# A minibinder on the strand edge of a metallophosphoesterase

The surface covered by this binder is an exposed β-strand edge, flanked by hydrophobic side chains and a few charged groups. It belongs to a metallophosphoesterase from Oceanospirillales, and the binder is an 80-residue miniprotein.

Target: MPRASYEGYDIIGDLHGHADALKQLLDRLGYQHRQGRYQHPERQVIFLGDFIDRGPQQLEVLRIVQDMVLAGSAQAVMGNHELNALGWFFADDQGQPLRPHTDKNRQQHQAFLEEVGEGSAQHREWIEWFLTITGKLIQPWQNPA

Starting binder: MPYLTFFSDGGFKIATVELEDGITVEIYKIDDDRYRFLVTDSETGEVLDFTVYLSKDNSPEKLAIAFEIAVEVAEERRRR

Co-folded model of the target and the binder:
Amino acid sequence: MPRASYEGYDIIGDLHGHADALKQLLDRLGYQHRQGRYQHPERQVIFLGDFIDRGPQQLEVLRIVQDMVLAGSAQAVMGNHELNALGWFFADDQGQPLRPHTDKNRQQHQAFLEEVGEGSAQHREWIEWFLTITGKLIQPWQNPA
Amino acid sequence: MPYLTFFSDGGFKIATVELEDGITVEIYKIDDDRYRFLVTDSETGEVLDFTVYLSKDNSPEKLAIAFEIAVEVAEERRRR
């Protein structure tokens, strides 16, 4: 007898550029990599942000997360590291970065800036994607018919 | 954080939170990196099951965010 409603969610935080660890976790949770994206027939991921800064595979983490969000296999919220990336990138009325480019702030962000290519078109494209997840409320997942 | 830990068995319940609107969250600690929230909505009969994977560095703050998300999802589902 079919049950009423049951929904499973995997909330994942603190990725910080560790794509191999993310892939291993998704595999152990039963997400299958099909057509370039991870998906699970009965579960959805909710990413808590902090995709960037520190680890060696930051763009790969971002691509996995973005692909899963576009496919409906995940939803995402921003973490402090993505918010700081917006502040680094944008400037106020006087042309000053919203997050000051101090030595400390650069050190914390440098691995991302190097991987993405600071000031590149790719840098801008990832910033724009972070803006698309700003302020979104997490919605219940609807299993496709 | 360089790793995520997966644990297939049990854990233990550390809290039950009953909200005034009929949503109940049972919180289990599975291991150092992993929690489970079992969310029941008495008005709809819905059961939502969240496994939460967090590093130890920010676990208390991130756990609170995960709890808020779990409640938000249950409340939003009720509105549909």

At the outset, the binder's fifth strand pairs with the target's backbone from Glu7 to Gly13, while its helix lies across target Tyr9, Ile11 and Ile46. All structures and all effects of mutation described here come from computer prediction, not experiment. Each step mutates the parent, meaning the best design so far.

## The pairing strand and its neighbors

Step 1 evaluates Ser55Asn, and the resulting binder is predicted to be about as tight as the parent. In the loop after the pairing strand, binder Ser55 packs against target Asp14 and hydrogen-bonds to it. Asparagine keeps only the packing, which suggests that this hydrogen bond is dispensable. Serine stays.

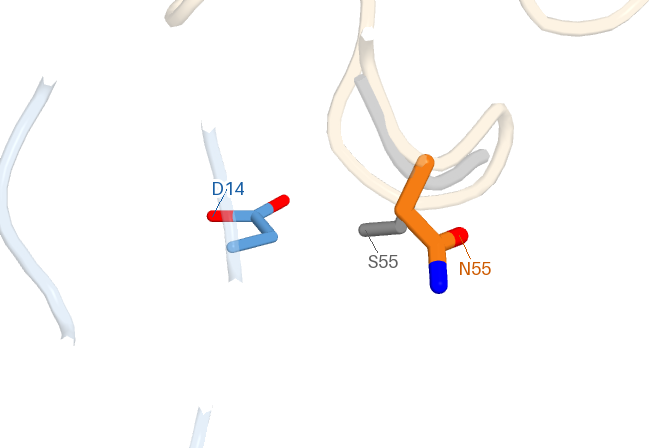
Ser55Asn beside target Asp14, with the old side chain in gray, the new one in orange and the target in blue. Only one of the repeated predictions is pictured each time, with dashes for its possible hydrogen bonds; the text follows the consensus of the predictions, so the two can differ.

With Pro2Ser + Asp49Phe + Thr51Trp + Ser55Asn in place in step 2, predicted binding falls sharply. No reliable complex emerges. Binder Asp49 and Thr51 normally pair with the target's backbone at Glu7, Tyr9 and Ile11, whereas Pro2 has no lasting contact. Two bulky aromatics may obstruct the pairing, though neither is tested alone.

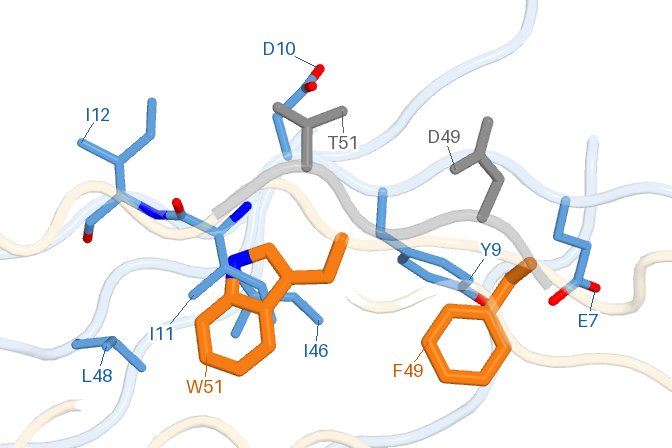
Thr51Trp and Asp49Phe laid onto the parent's pose, near target Glu7, Tyr9 and Ile11.

In step 3, the Arg34Glu variant is predicted to bind more tightly than the parent. Arg34, on the binder's fourth strand, has no stable contact, while glutamate just reaches target Arg28. Reversing the charge plausibly turns repulsion into attraction. Binder Asp49 also gains a salt bridge with target Arg43. This variant becomes the parent.

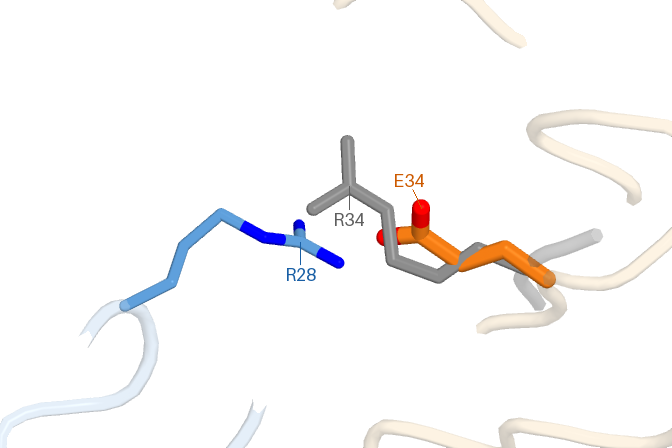
Arg34Glu beside target Arg28.

Step 4, Glu34Asp + Leu54Thr, has a strongly unfavorable predicted effect on binding. The variant has no convincing placement on the target. Aspartate keeps the charge but has less reach toward target Arg28, and threonine puts a polar group where binder Leu54 grazes target Gly13, Asp14 and Leu48. Either could be responsible.

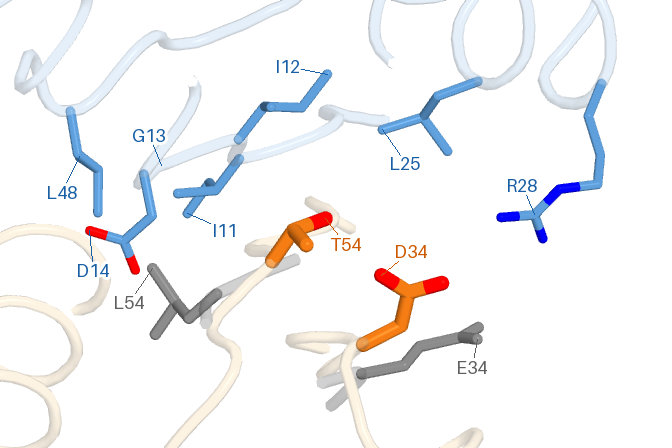
Leu54Thr and Glu34Asp laid onto the parent's pose, with target Gly13, Asp14, Arg28 and Leu48.

For Glu20Arg + Asp49Ser + Ile69Pro + Arg80Ser, step 5, expected affinity declines from that of the parent. Binder position 49 loses its backbone bond to target Tyr9 and its salt bridge with Arg43. Pro69 still touches target Ile46, but proline tends to distort a helix; the binder shifts, and its Ala66 leaves target Ile11. Binder positions 20 and 80 have no steady contact before or after.

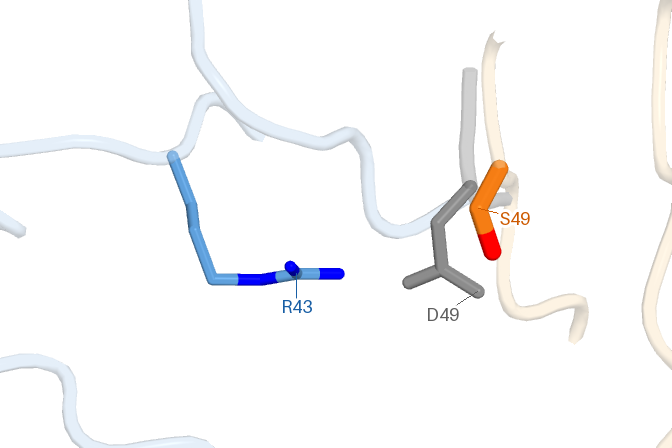
Asp49Ser near target Arg43.

In step 6, Phe50Glu performs far worse than the parent in the prediction. Binder Phe50 projects from the pairing strand onto target Tyr9 and Ile11, and with glutamate no dependable complex forms. Burying a carboxylate against these side chains would probably cost hydration without replacing the ring's packing.

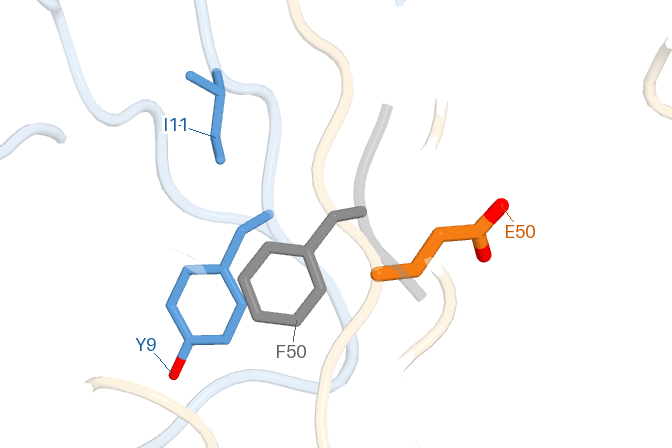
Phe50Glu laid onto the parent's pose, beside target Tyr9 and Ile11.

## The helix and the ends of the strand

Step 7 evaluates Arg77Trp, which gives a much looser predicted binder than the parent. Binder Arg77, late in the helix, hydrogen-bonds to the backbone of target Tyr6. Tryptophan instead packs against target Glu7 and Pro140, the binder moves, and its Asp49 loses the salt bridge to target Arg43. A flexible hydrogen-bond donor seems to suit this spot better than a rigid ring.

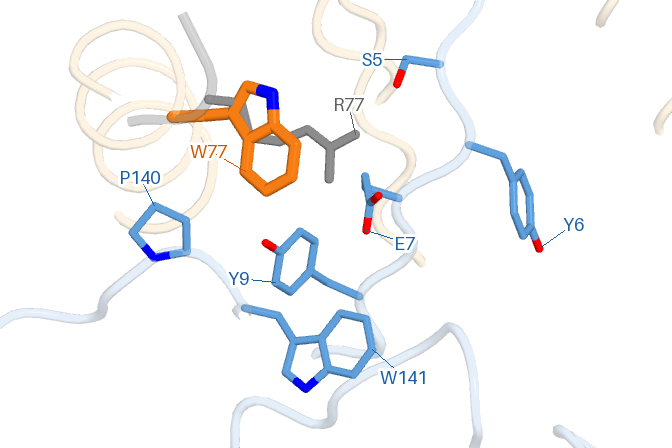
Arg77Trp among target Tyr6, Glu7 and Pro140.

With Tyr53Ile + Leu54Val in step 8, predicted binding rises. Binder Ile53 keeps the backbone bonds to target Ile11 and Gly13 and the packing on Ile12 and Leu25, giving up Leu29. Val54 makes the same faint contacts as leucine, and binder Ile69 gains target Ile138. Both new residues are β-branched, which may favor the extended backbone needed for pairing. Both are carried forward.

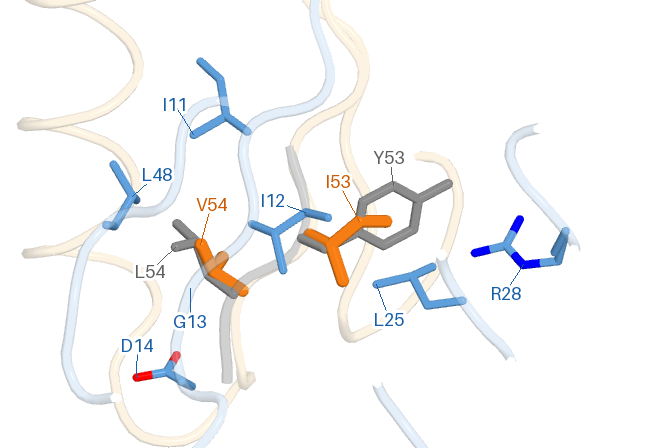
Tyr53Ile and Leu54Val near target Ile11, Ile12, Gly13 and Leu25.

The Glu34Phe + Phe50Met + Ala66Ser + Arg80Leu variant of step 9 is predicted to bind far less tightly than the parent. Its position on the target is unresolved. It removes the salt bridge that binder Glu34 now makes with target Arg28, replaces the ring on target Tyr9 and Ile11, and alters two more sites, so the cause cannot be assigned.

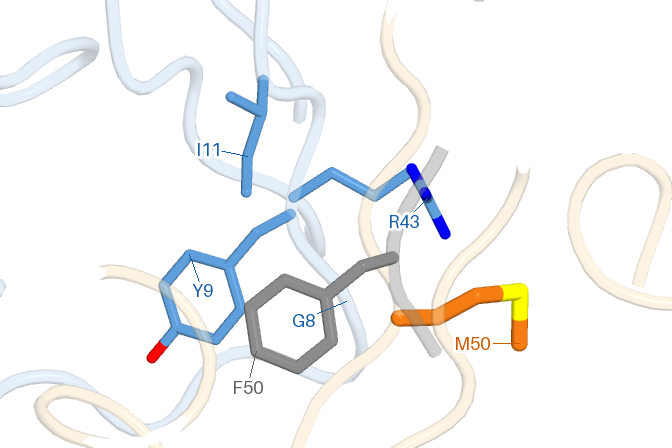
Phe50Met laid onto the parent's pose, beside target Tyr9 and Ile11.

Step 10, Ala66Ser + Arg80Gln, is about neutral for predicted binding. Serine packs on target Ile11 as alanine does, and binder Ile69 joins it. Glutamine removes a positive charge near target Arg3 without making a steady contact. Since serine is tolerated here, it is unlikely to explain step 9 by itself. The parent is unchanged.

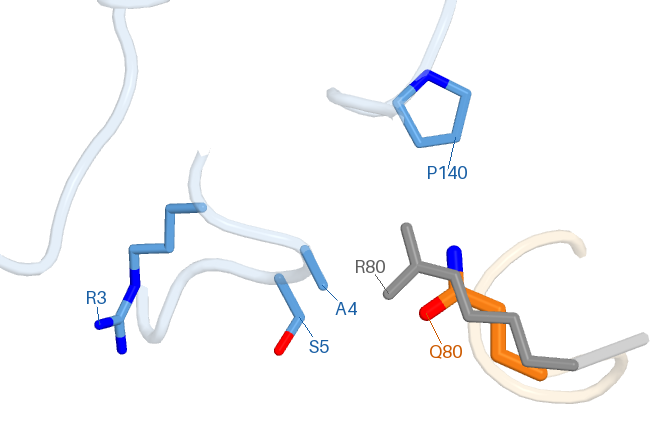
Arg80Gln near target Arg3 and Ala4.

For Glu34Ile + Ile53Tyr + Lys62Tyr + Glu76Lys, step 11, computed affinity drops far below the parent's. There are new contacts: binder Tyr53 reaches target Asp10 and Leu29, and Lys76 meets target Leu137, Ile138 and Pro140. However, Ile34 loses target Arg28, and Tyr62 trades salt bridges with target Asp14 and Asp50 for packing and a hydrogen bond. The pairing of binder Asp49 with target Arg43 also goes. The lost charge pairs may outweigh the added packing.

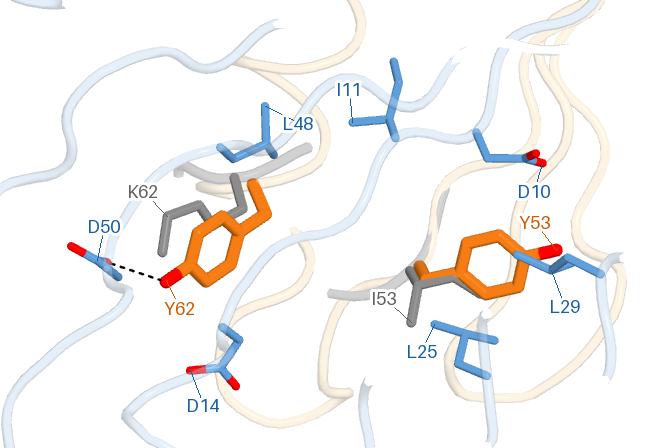
Ile53Tyr and Lys62Tyr with target Asp14, Leu25, Leu29 and Asp50.

In step 12, Ile53Tyr alone performs worse than the parent in the prediction. Tyrosine retains the backbone bonds and target Leu25, exchanging Ile12 for Leu29. It does reach Ile12 in other designs, so that exchange is an incomplete explanation. Still, this reversal shows that isoleucine is the favored residue of the two alongside binder Val54.

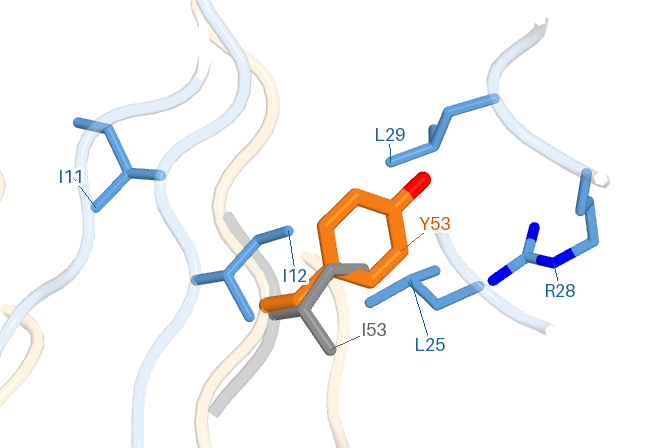
Ile53Tyr beside target Ile12, Leu25 and Leu29.

Step 13 evaluates Glu34Gln + Glu76Arg, and the result is a far looser predicted binder than the parent. No trustworthy pose is found. Glutamine resembles glutamate in shape but cannot form a salt bridge with target Arg28. Binder position 76, which only brushes target Gln139 and Trp141, reverses charge at the same time, so the two effects remain entangled.

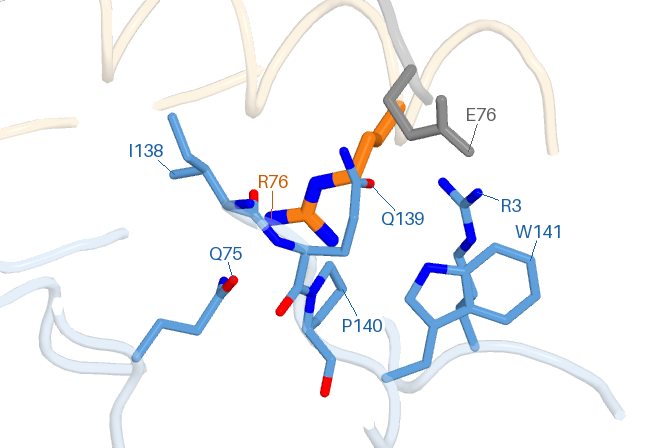
Glu76Arg laid onto the parent's pose, near target Gln139 and Trp141.

## The strand beside target Gly8, Tyr9 and Ile11

With Phe50Tyr in step 14, predicted binding falls steeply. The ring leaves target Tyr9 and Ile11 for Arg43, and the strand slips: binder Val52 now pairs with target Tyr9 in place of Asp49 and Thr51. Binder Arg36 also ends up near the like charge of target Arg28. The original site apparently accommodates the extra hydroxyl poorly.

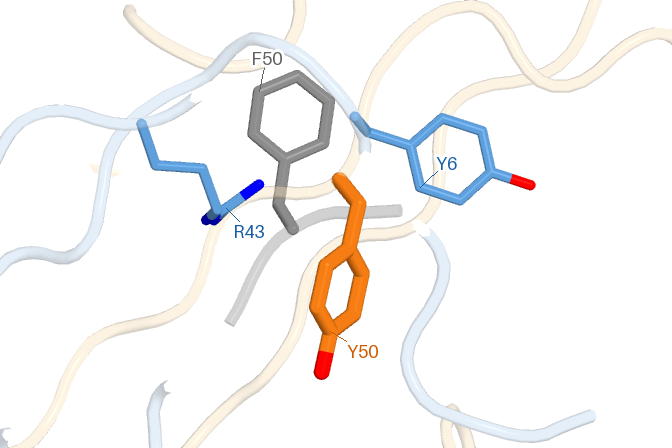
Phe50Tyr with target Tyr6 and Arg43, the old binder laid onto the new pose.

The Glu46Arg + Asp49Pro + Lys56Pro + Arg80Gln variant of step 15 is predicted to bind more tightly than the parent. Binder Pro49 gives up the salt bridge with target Arg43 but packs on Gly8 and keeps the backbone bond to Tyr9, as a proline carbonyl can still accept one. Gln80 grazes target Ala4 where arginine sat near Arg3, and binder positions 46 and 56 remain without steady contacts.

Elsewhere, binder Leu48, Lys62 and Arg77 gain packing on target Tyr9, Asp14 and Ser5, respectively, while Ile69 loses target Ile138. The prolines may stiffen the binder usefully, but no mutation can be credited individually. All four enter the parent.

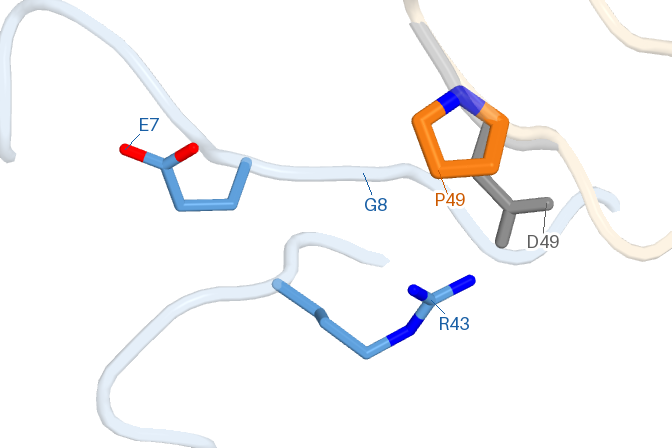
Asp49Pro near target Glu7, Gly8 and Arg43.

Step 16, Phe50Tyr + Ile65Arg + Ile69Leu + Gln80Lys, is predicted to be highly unfavorable for binding. No credible complex forms. Tyrosine at binder position 50 is already costly alone and may suffice to explain this. The other mutations place a charge near target Leu48, reshape the contact with target Ile46 and Leu137, and restore a positive charge at the binder's end.

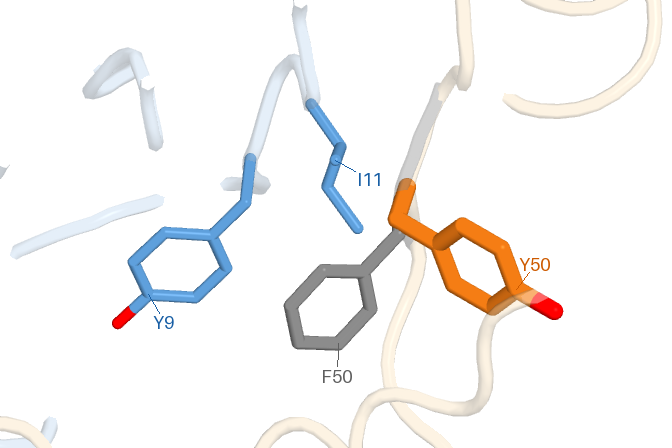
Phe50Tyr beside target Tyr9 and Ile11.

For Pro49Arg + Ser55Glu, step 17, expected affinity declines. Binder Arg49 keeps the backbone bond to target Tyr9 but loses the packing on Gly8. Glu55 retains its contacts with target Asp14 while bringing a like charge beside it. Binder Leu48, Thr51 and Arg77 also lose packing, so both repulsion and a looser fit may contribute.

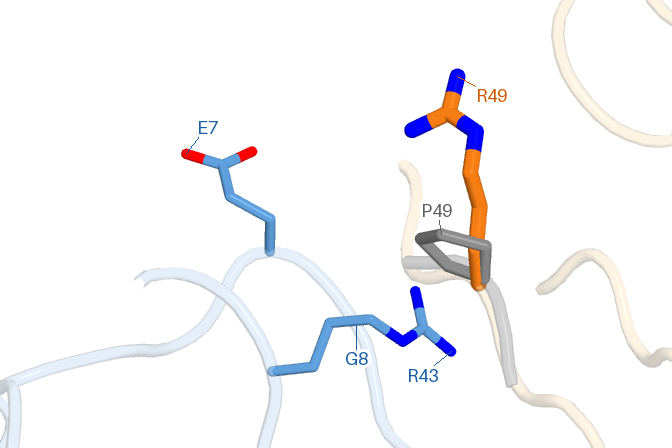
Pro49Arg near target Glu7, Gly8 and Arg43.

In step 18, Phe50Val performs worse than the parent in the prediction. Valine touches target Ile11 but no longer Tyr9. The binder shifts, bringing its Phe6 onto target Leu25, Arg28 and Leu29 and breaking the salt bridge from its Glu34. Hydrophobic character alone seems insufficient without the ring's reach.

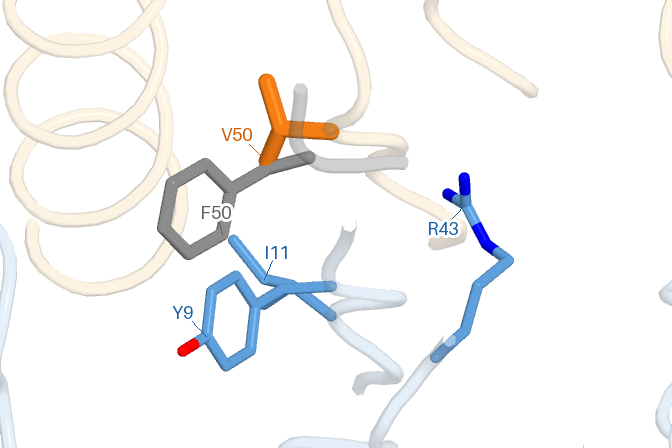
Phe50Val with target Tyr9, Ile11 and Arg43.

## The interface as a whole

The best design comes from step 15 and carries Arg34Glu + Glu46Arg + Asp49Pro + Tyr53Ile + Leu54Val + Lys56Pro + Arg80Gln. It is predicted to bind far better than the starting design, with a confidently modelled interface.

Final binder: MPYLTFFSDGGFKIATVELEDGITVEIYKIDDDEYRFLVTDSETGRVLPFTVIVSPDNSPEKLAIAFEIAVEVAEERRRQ

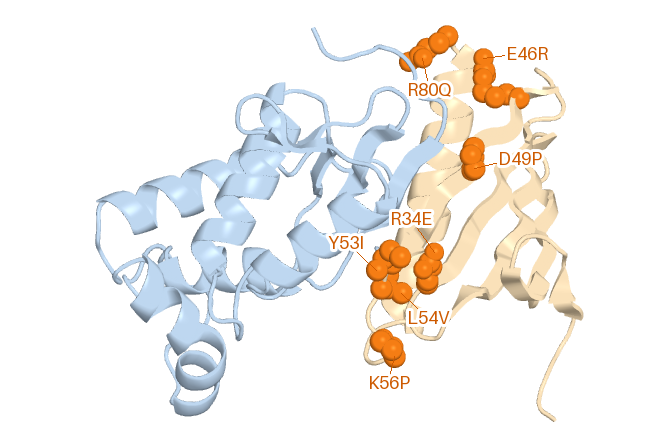
The final complex, with the target in pale blue, the binder in pale orange and the side chains that differ from the start as orange spheres.

The predictions favor a binder strand whose positions 49, 51 and 53 pair with the backbone of target Tyr9, Ile11 and Gly13. On that strand, they favor phenylalanine at 50, spanning target Tyr9 and Ile11, and isoleucine over tyrosine at 53, against target Leu25. Proline at 49 and valine at 54 fit well, though neither is tested alone. From the helix, a small residue at 66 and hydrophobic ones at 69 and 73 cover target Ile11, Ile46 and Tyr9.

Around this core, the favored design has complementary polar groups: binder Glu34 for target Arg28, Lys62 for target Asp14 and Asp50, and Arg77 for the backbone of target Tyr6. A neutral serine or asparagine serves at binder position 55.

The predictions argue most directly against glutamate, tyrosine or valine at binder position 50 and tryptophan at 77. With less certainty, because the mutations come in groups, they also discourage bulky aromatics at 49 and 51, proline at 69, an acid at 55, and giving up the glutamate at 34.